Substitutions in a minibinder against a phage minor tail protein

The target is a minor tail protein from unclassified Caudoviricetes, possibly a single domain of it: MAGLTYEEARDYILDKFKAAWDAPAVATLMNQNGYGNASPKVEYQNIKQDKNPLSEGNKPWARAVVRHATGEQRSMGQPGNRIFTRRGVVTIQIFVPVGKQGLVLADRLGKVAADAFEGEETSTGNVWFRNTTYREVGVDGNWFQVNALAEFEYDAVK

The starting binder is: MSLEELKRLVEELRENYPEFKDVVEEFYGGYEFKDDEELVRKLLNQGEVEEFLAYFKVWLESQ

Structure prediction before any mutation:
Amino acid sequence: MAGLTYEEARDYILDKFKAAWDAPAVATLMNQNGYGNASPKVEYQNIKQDKNPLSEGNKPWARAVVRHATGEQRSMGQPGNRIFTRRGVVTIQIFVPVGKQGLVLADRLGKVAADAFEGEETSTGNVWFRNTTYREVGVDGNWFQVNALAEFEYDAVK
Amino acid sequence: MSLEELKRLVEELRENYPEFKDVVEEFYGGYEFKDDEELVRKLLNQGEVEEFLAYFKVWLESQ
């Protein structure tokens, strides 16, 4: 069990976010803000997308994107021991309708998304996260946006 | 980051990193920008400035 494929790493990263996002506390937070007792809907994107998302009306929603840094990563000087590092960035864009409590909700959702990637998974996971953060991006029309971001790294096998 | 700051940064990245074009293409799934102003406006309009900069940093670290 020396390393991960691209797909295994992507699935692990997205499953880690999904586990945090689907926790009952998130549904409770949504309900307390009048949006029903369910976590915000998430669009999972692997390619470029317009910012104008498919939403379920005027409700919070998110977009999750995993981007690998896929440039040439192989060295001719490393024959025989074929463990090498792959890296990338995972981003959760969170959109909340503007309003009196929208900023507070957006910050709390942003923290949930960022915290999903906090801590180490060295005992059970093969993906490391660093420089995890979230930031208010601002208002775009009727949406307040917060981004949660983490840099990730894992050992890959050939 | 302000529009002016981002324009200068993008110009600096393009000038100093021959890989810049490839990184932009990977970040946006092969979309071809007409010029850097279109890229800068896309980054600001989509709220992706910090994501792009982190991605570029990580991409360079992976070489």
């Amino acid at each position: 069990m020396a390393g991960l494929t691209y797909e295994e790493a992507r699935d692990y990263i997205l499953d880690k976010f999904k586990a945090a996002w689907d926790a009952p506390a998130v549904a409770t937070l949504m309900n307390q803000n009048g949006y029903g007792n369910a976590s915000p809907k998430v669009e999972y994107q692997n390619i470029k997308q317009d910012k104008n998302p498919l939403s379920e009306g005027n409700k919070p929603w998110a977009r999750a994107v995993v981007r690998h840094a896929t440039g040439e990563q192989r060295s001719m000087g490393q024959p025989g021991n074929r463990i090498f590092t792959r890296r990338g960035v995972v981003t959760i864009q969170i959109f909340v309708p503007v309003g009196k409590q929208g900023l507070v909700l957006a910050d709390r959702l942003g923290k949930v998304a960022a915290d999903a990637f906090e801590g180490e998974e060295t005992s059970t996971g093969n993906v490391w996260f660093r420089n995890t953060t979230y930031r208010e991006v601002g208002v775009d029309g009727n949406w307040f946006q917060v981004n949660a971001l983490a840099e990730f790294e894992y050992d890959a096998v050939k | 980051m302000s529009l002016e700051e981002l324009k200068r940064l993008v110009e600096e990245l393009r000038e100093n990193y021959p890989e810049f074009k490839d990184v932009v293409e990977e970040f946006y799934g092969g979309y071809e920008f007409k010029d850097d102003e279109e890229l800068v406006r896309k980054l600001l309009n989509q709220g992706e400035v910090e994501e792009f900069l982190a991605y570029f940093k990580v991409w360079l670290e992976s070489q």

All structures and binding effects here are predicted by computation, not measured in a laboratory.

1. Could E48L boost the binder's affinity for the target? Yes, a large gain is predicted. In the binder's fourth helix, E48 only grazes target R67 and Q93, whereas leucine rests against Q93, suggesting that a nonpolar side chain fits better. Binder E51 also gains a salt bridge to target R135, while binder E26 loses its hydrogen bond to target T70. This mutant becomes the parent sequence.

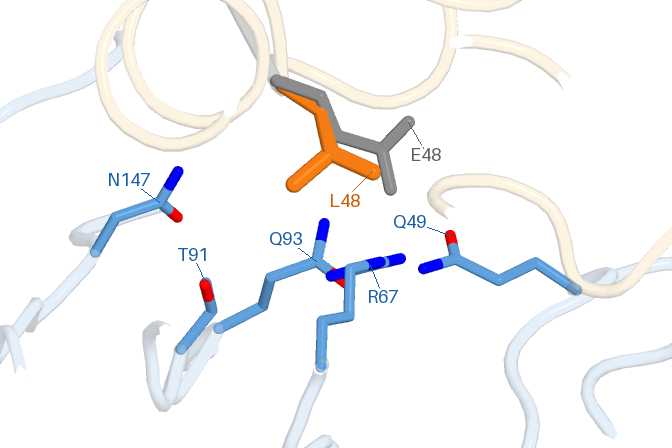
E48L near target Q49, R67, T91, Q93 and N147, with the old side chain gray, the new one orange and target residues blue. The close-ups each come from a single predicted structure, whose polar contacts are dashed; the description keeps to bonds found in a majority of the models.

2. Does Y28F+Q46N enhance binding? Yes, it is predicted to. In the second helix, Y28 merely brushes target I47 and K48, while F28 lies against target Q49, as binder L48 now does too. In the third helix, N46 gives up glutamine's hydrogen bond to Q49 but keeps that packing and its backbone bonds to target Q93 and Q145. Neither substitution can be credited alone, and both are carried forward.

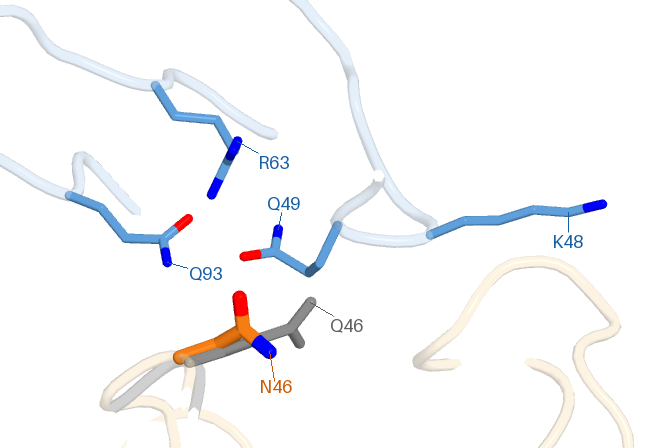
Q46N with target K48, Q49, R63 and Q93.

3. Does E26N+F28H make a better or a worse binder? Neither; predicted binding stays comparable. Binder position 26 goes from faint contacts to no steady one, H28 only skims target I47 instead of leaning on Q49, and binder K42 loses its bond to the backbone of target K48. These contacts appear dispensable, and the parent sequence stays.

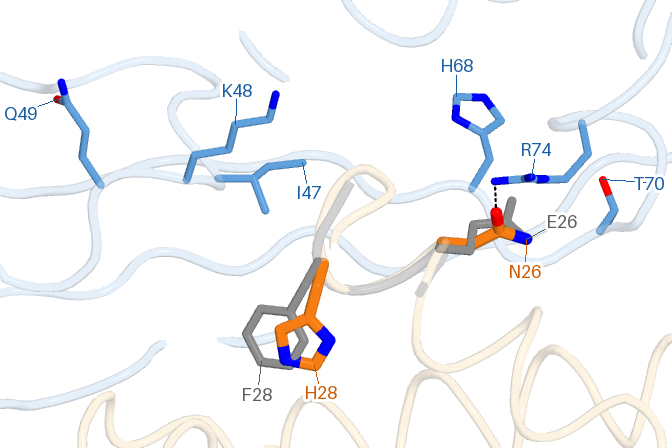
E26N+F28H with target I47, K48, Q49, H68, T70 and R74.

4. Can W59Q be regarded as beneficial? No, it is predicted to be detrimental. Near the end of the binder's fourth helix, tryptophan covers target A69. Glutamine keeps that contact and adds hydrogen bonds to target T70, while binder E26 and A54 pick up packing. The added contacts do not explain the decline; perhaps they cannot replace the broad ring's surface.

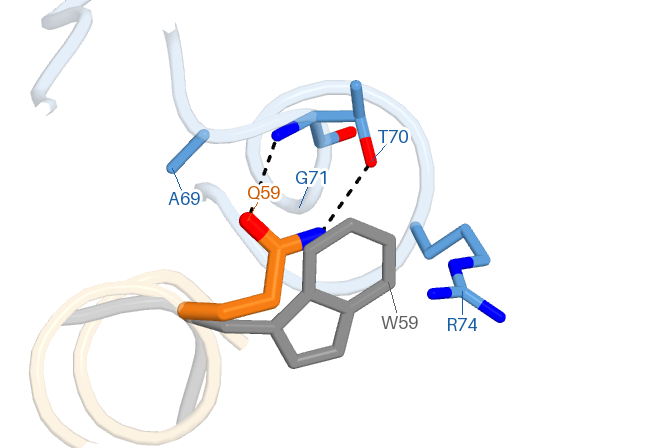
W59Q with target A69, T70, G71 and R74.

5. Would swapping the parent sequence for L48V+V58T improve our hit? No, a large setback is expected, and the complex cannot be modelled reliably. In the parent sequence, L48 meets target Q49 and Q93, and V58 meets target R87, G88 and E151. Valine shortens the first side chain and threonine makes the second more polar, so either could spoil the packing.

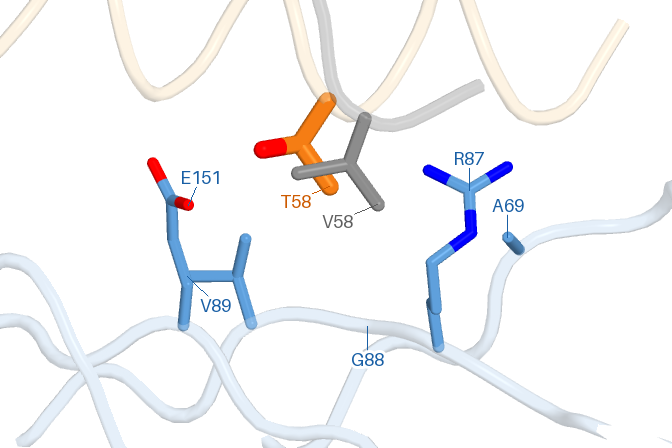
V58T with target A69, R87, G88, V89 and E151.

6. Would E26Y+F27Y leave binding unaffected? No, predicted binding drops sharply, with no dependable placement of the binder. Its E26 hardly engages the target, but F27 packs against target R67 and bonds to it through the backbone. Extra bulk at 26 or a hydroxyl at 27 might disturb this edge, though the pair cannot tell us which.

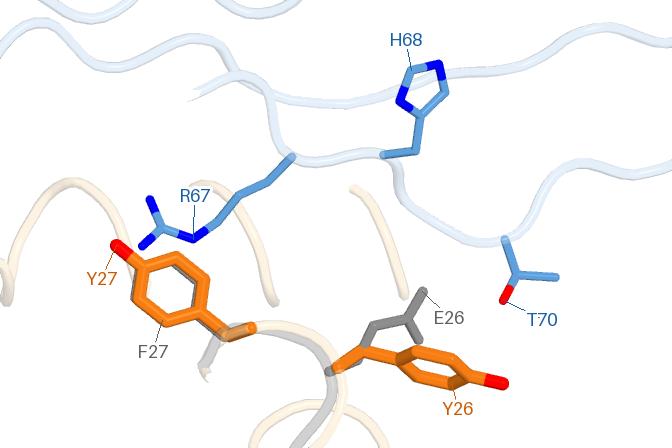
E26Y+F27Y laid onto the earlier design's pose, with target R67, H68 and T70.

7. Could W59S boost affinity? No, it is predicted to reduce binding greatly. Serine scarcely reaches target A69 and T70, and binder F28, K42 and N46 lose contacts with target K48 or Q49, although binder E50 gains a salt bridge to target R135. Removing the large ring seems to loosen even distant parts of the interface.

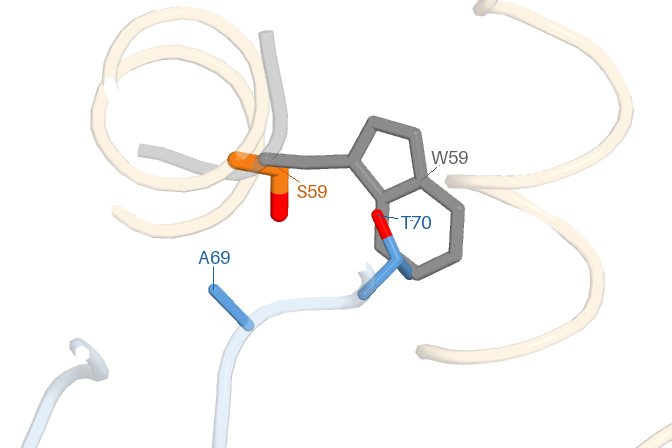
W59S with target A69 and T70.

8. Does E61G enhance binding? No, predicted binding is far weaker, and the binding mode becomes uncertain. Binder E61 sits near the like charge of target E151 but also forms a salt bridge with target R130. Glycine removes both interactions and may fray the end of the helix, which could outweigh any relief from repulsion.

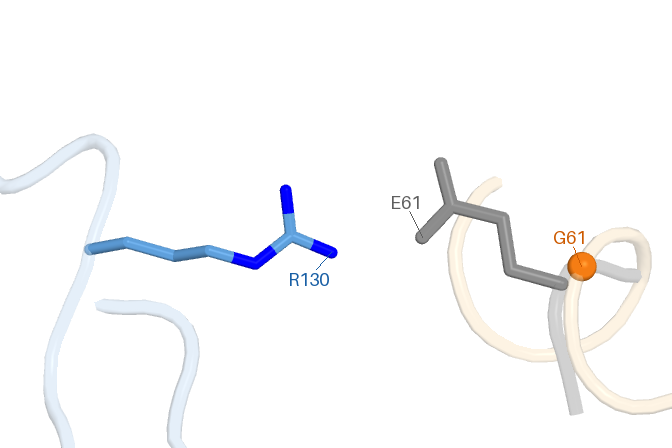
E61G laid onto the earlier design's pose, with target R130.

9. Is the binder better or worse with W59F? Much worse, by prediction, with no trustworthy arrangement of the complex. An aromatic ring over target A69 is apparently not enough. Since glutamine does less harm than phenylalanine or serine, reach and a hydrogen bond donor, both shared with tryptophan, may matter.

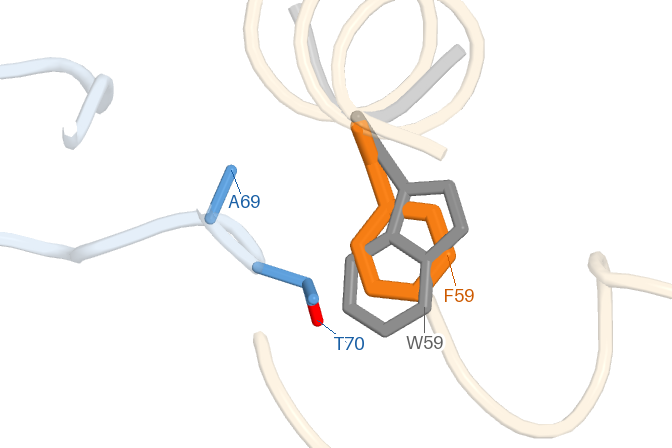
W59F laid onto the earlier design's pose, with target A69 and T70.

10. Is Y55R beneficial for engaging the target? No, it is predicted to be highly detrimental, leaving the binder's position unresolved. Its Y55 nestles against target R67, H68, A69 and V89 and bonds to the backbone of H68. Arginine probably fits poorly because it replaces the ring with a positive charge beside R67.

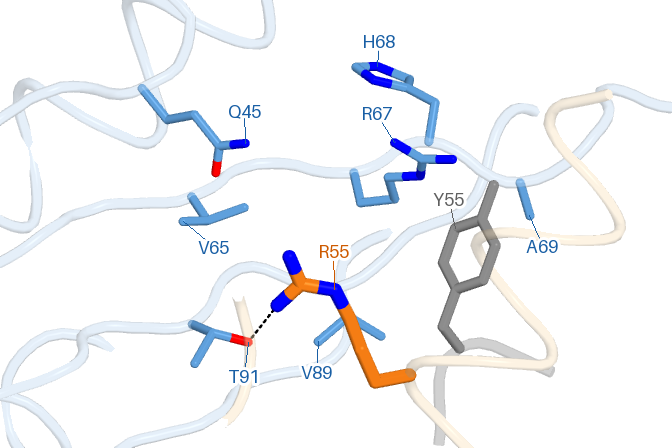
Y55R with target Q45, V65, R67, H68, A69, V89 and T91.

11. Would moving to N46Y improve our hit? No, it is a predicted setback. Tyrosine keeps asparagine's contacts and adds a hydrogen bond to the backbone of target Q49, but binder F28 loses its hold on Q49. The larger ring may crowd this corner.

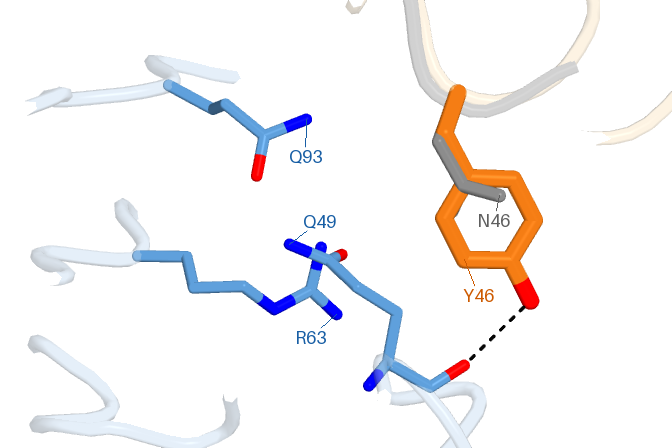
N46Y with target Q49, R63 and Q93.

12. Would Y55F leave binding unaffected? No, predicted binding rises. Phenylalanine loses the hydrogen bond to the backbone of target H68 yet still packs against R67, H68, A69 and V89, and binder E51 gains contact with target L149. The ring seems to do the work, and the hydroxyl's bond may not repay the cost of shedding water. Y55F joins the parent sequence.

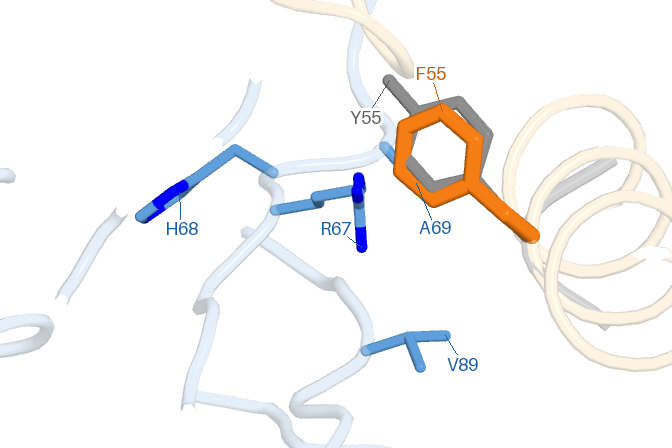
Y55F with target R67, H68, A69 and V89.

13. Could N46E+E51Q strengthen binding? No, it is expected to weaken it greatly, and no convincing complex emerges. In the parent sequence, N46 lies against target Q49, while E51 packs on target T91, N147 and L149, bonds to N147 and pairs with R135. Glutamine cannot form that salt bridge, but the new charge at 46 could also contribute.

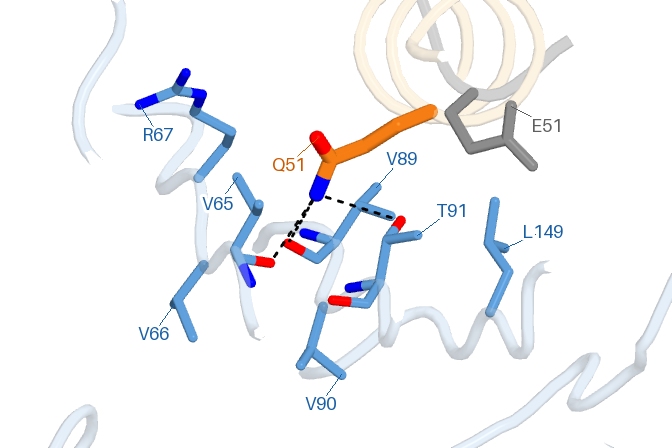
E51Q with target V65, V66, R67, V89, V90, T91 and L149.

14. Does N46I+V58F enhance binding? No, a steep fall is predicted, without a reliable docked structure. Isoleucine puts a branched, nonpolar group beside target Q49, and phenylalanine needs more room than valine against target R87, G88 and E151. Either change could be responsible.

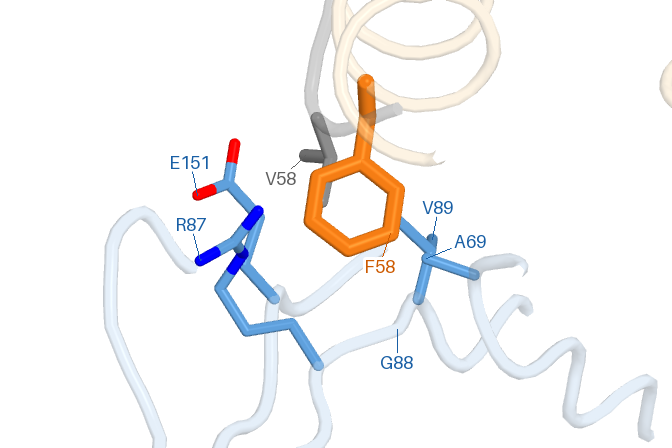
V58F with target A69, R87, G88, V89 and E151.

15. Does E51S give a better or a worse binder? A far worse one is predicted. Serine touches and bonds to target T91 but loses R135, N147 and L149, and packing by binder F27, F28 and N46 also slips. Binder E50 takes up a salt bridge to R135, apparently without compensating, so glutamate's length and charge at 51 both look useful.

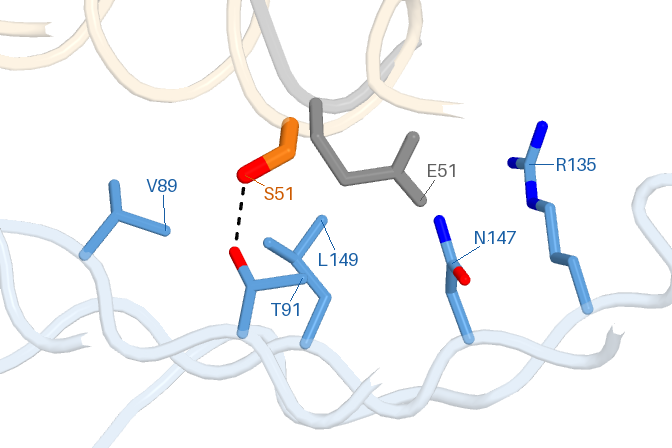
E51S with target V89, T91, R135, N147 and L149.

16. Can N46E alone be regarded as beneficial? No, it is predicted to be detrimental. Glutamate retains asparagine's contacts and adds a hydrogen bond to target Q49 and a salt bridge to target R63, while binder E51 loses contact with target L149. The contacts leave the decline largely unexplained. It is milder than that of N46E+E51Q, suggesting that E51Q adds harm of its own.

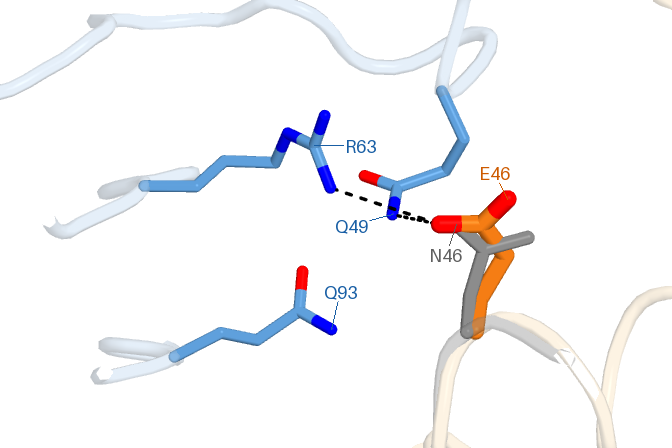
N46E with target Q49, R63 and Q93.

The best design is the mutant from the twelfth step, Y28F+Q46N+E48L+Y55F, with a confidently modelled interface and far better predicted binding than the start: MSLEELKRLVEELRENYPEFKDVVEEFFGGYEFKDDEELVRKLLNNGLVEEFLAFFKVWLESQ

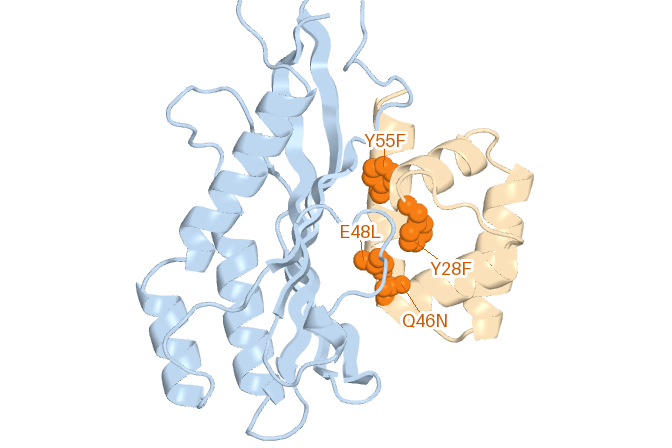
The final complex, with the target pale blue, the binder pale orange and side chains that differ from the start as orange spheres.

What does this target want from a binder? The predictions favor a fourth helix carrying leucine at 48 against target Q49 and Q93, glutamate at 51 reaching target R135 and N147, phenylalanine at 55 against target R67 to A69 and V89, and tryptophan at 59 over target A69 and T70. They also favor keeping glutamate at 61 and compact asparagine at 46, where the binder's backbone bonds to target Q93 and Q145. Binder F27 and V58 seem worth retaining, though they are only changed in pairs, while positions 26 and 28 tolerate some change.

The predictions disfavor arginine at 55, glycine at 61, tyrosine or glutamate at 46, and every replacement tried at 51 and 59. On this surface, an extra hydrogen bond or salt bridge is no assurance of stronger predicted binding, and well-fitted packing appears to matter more.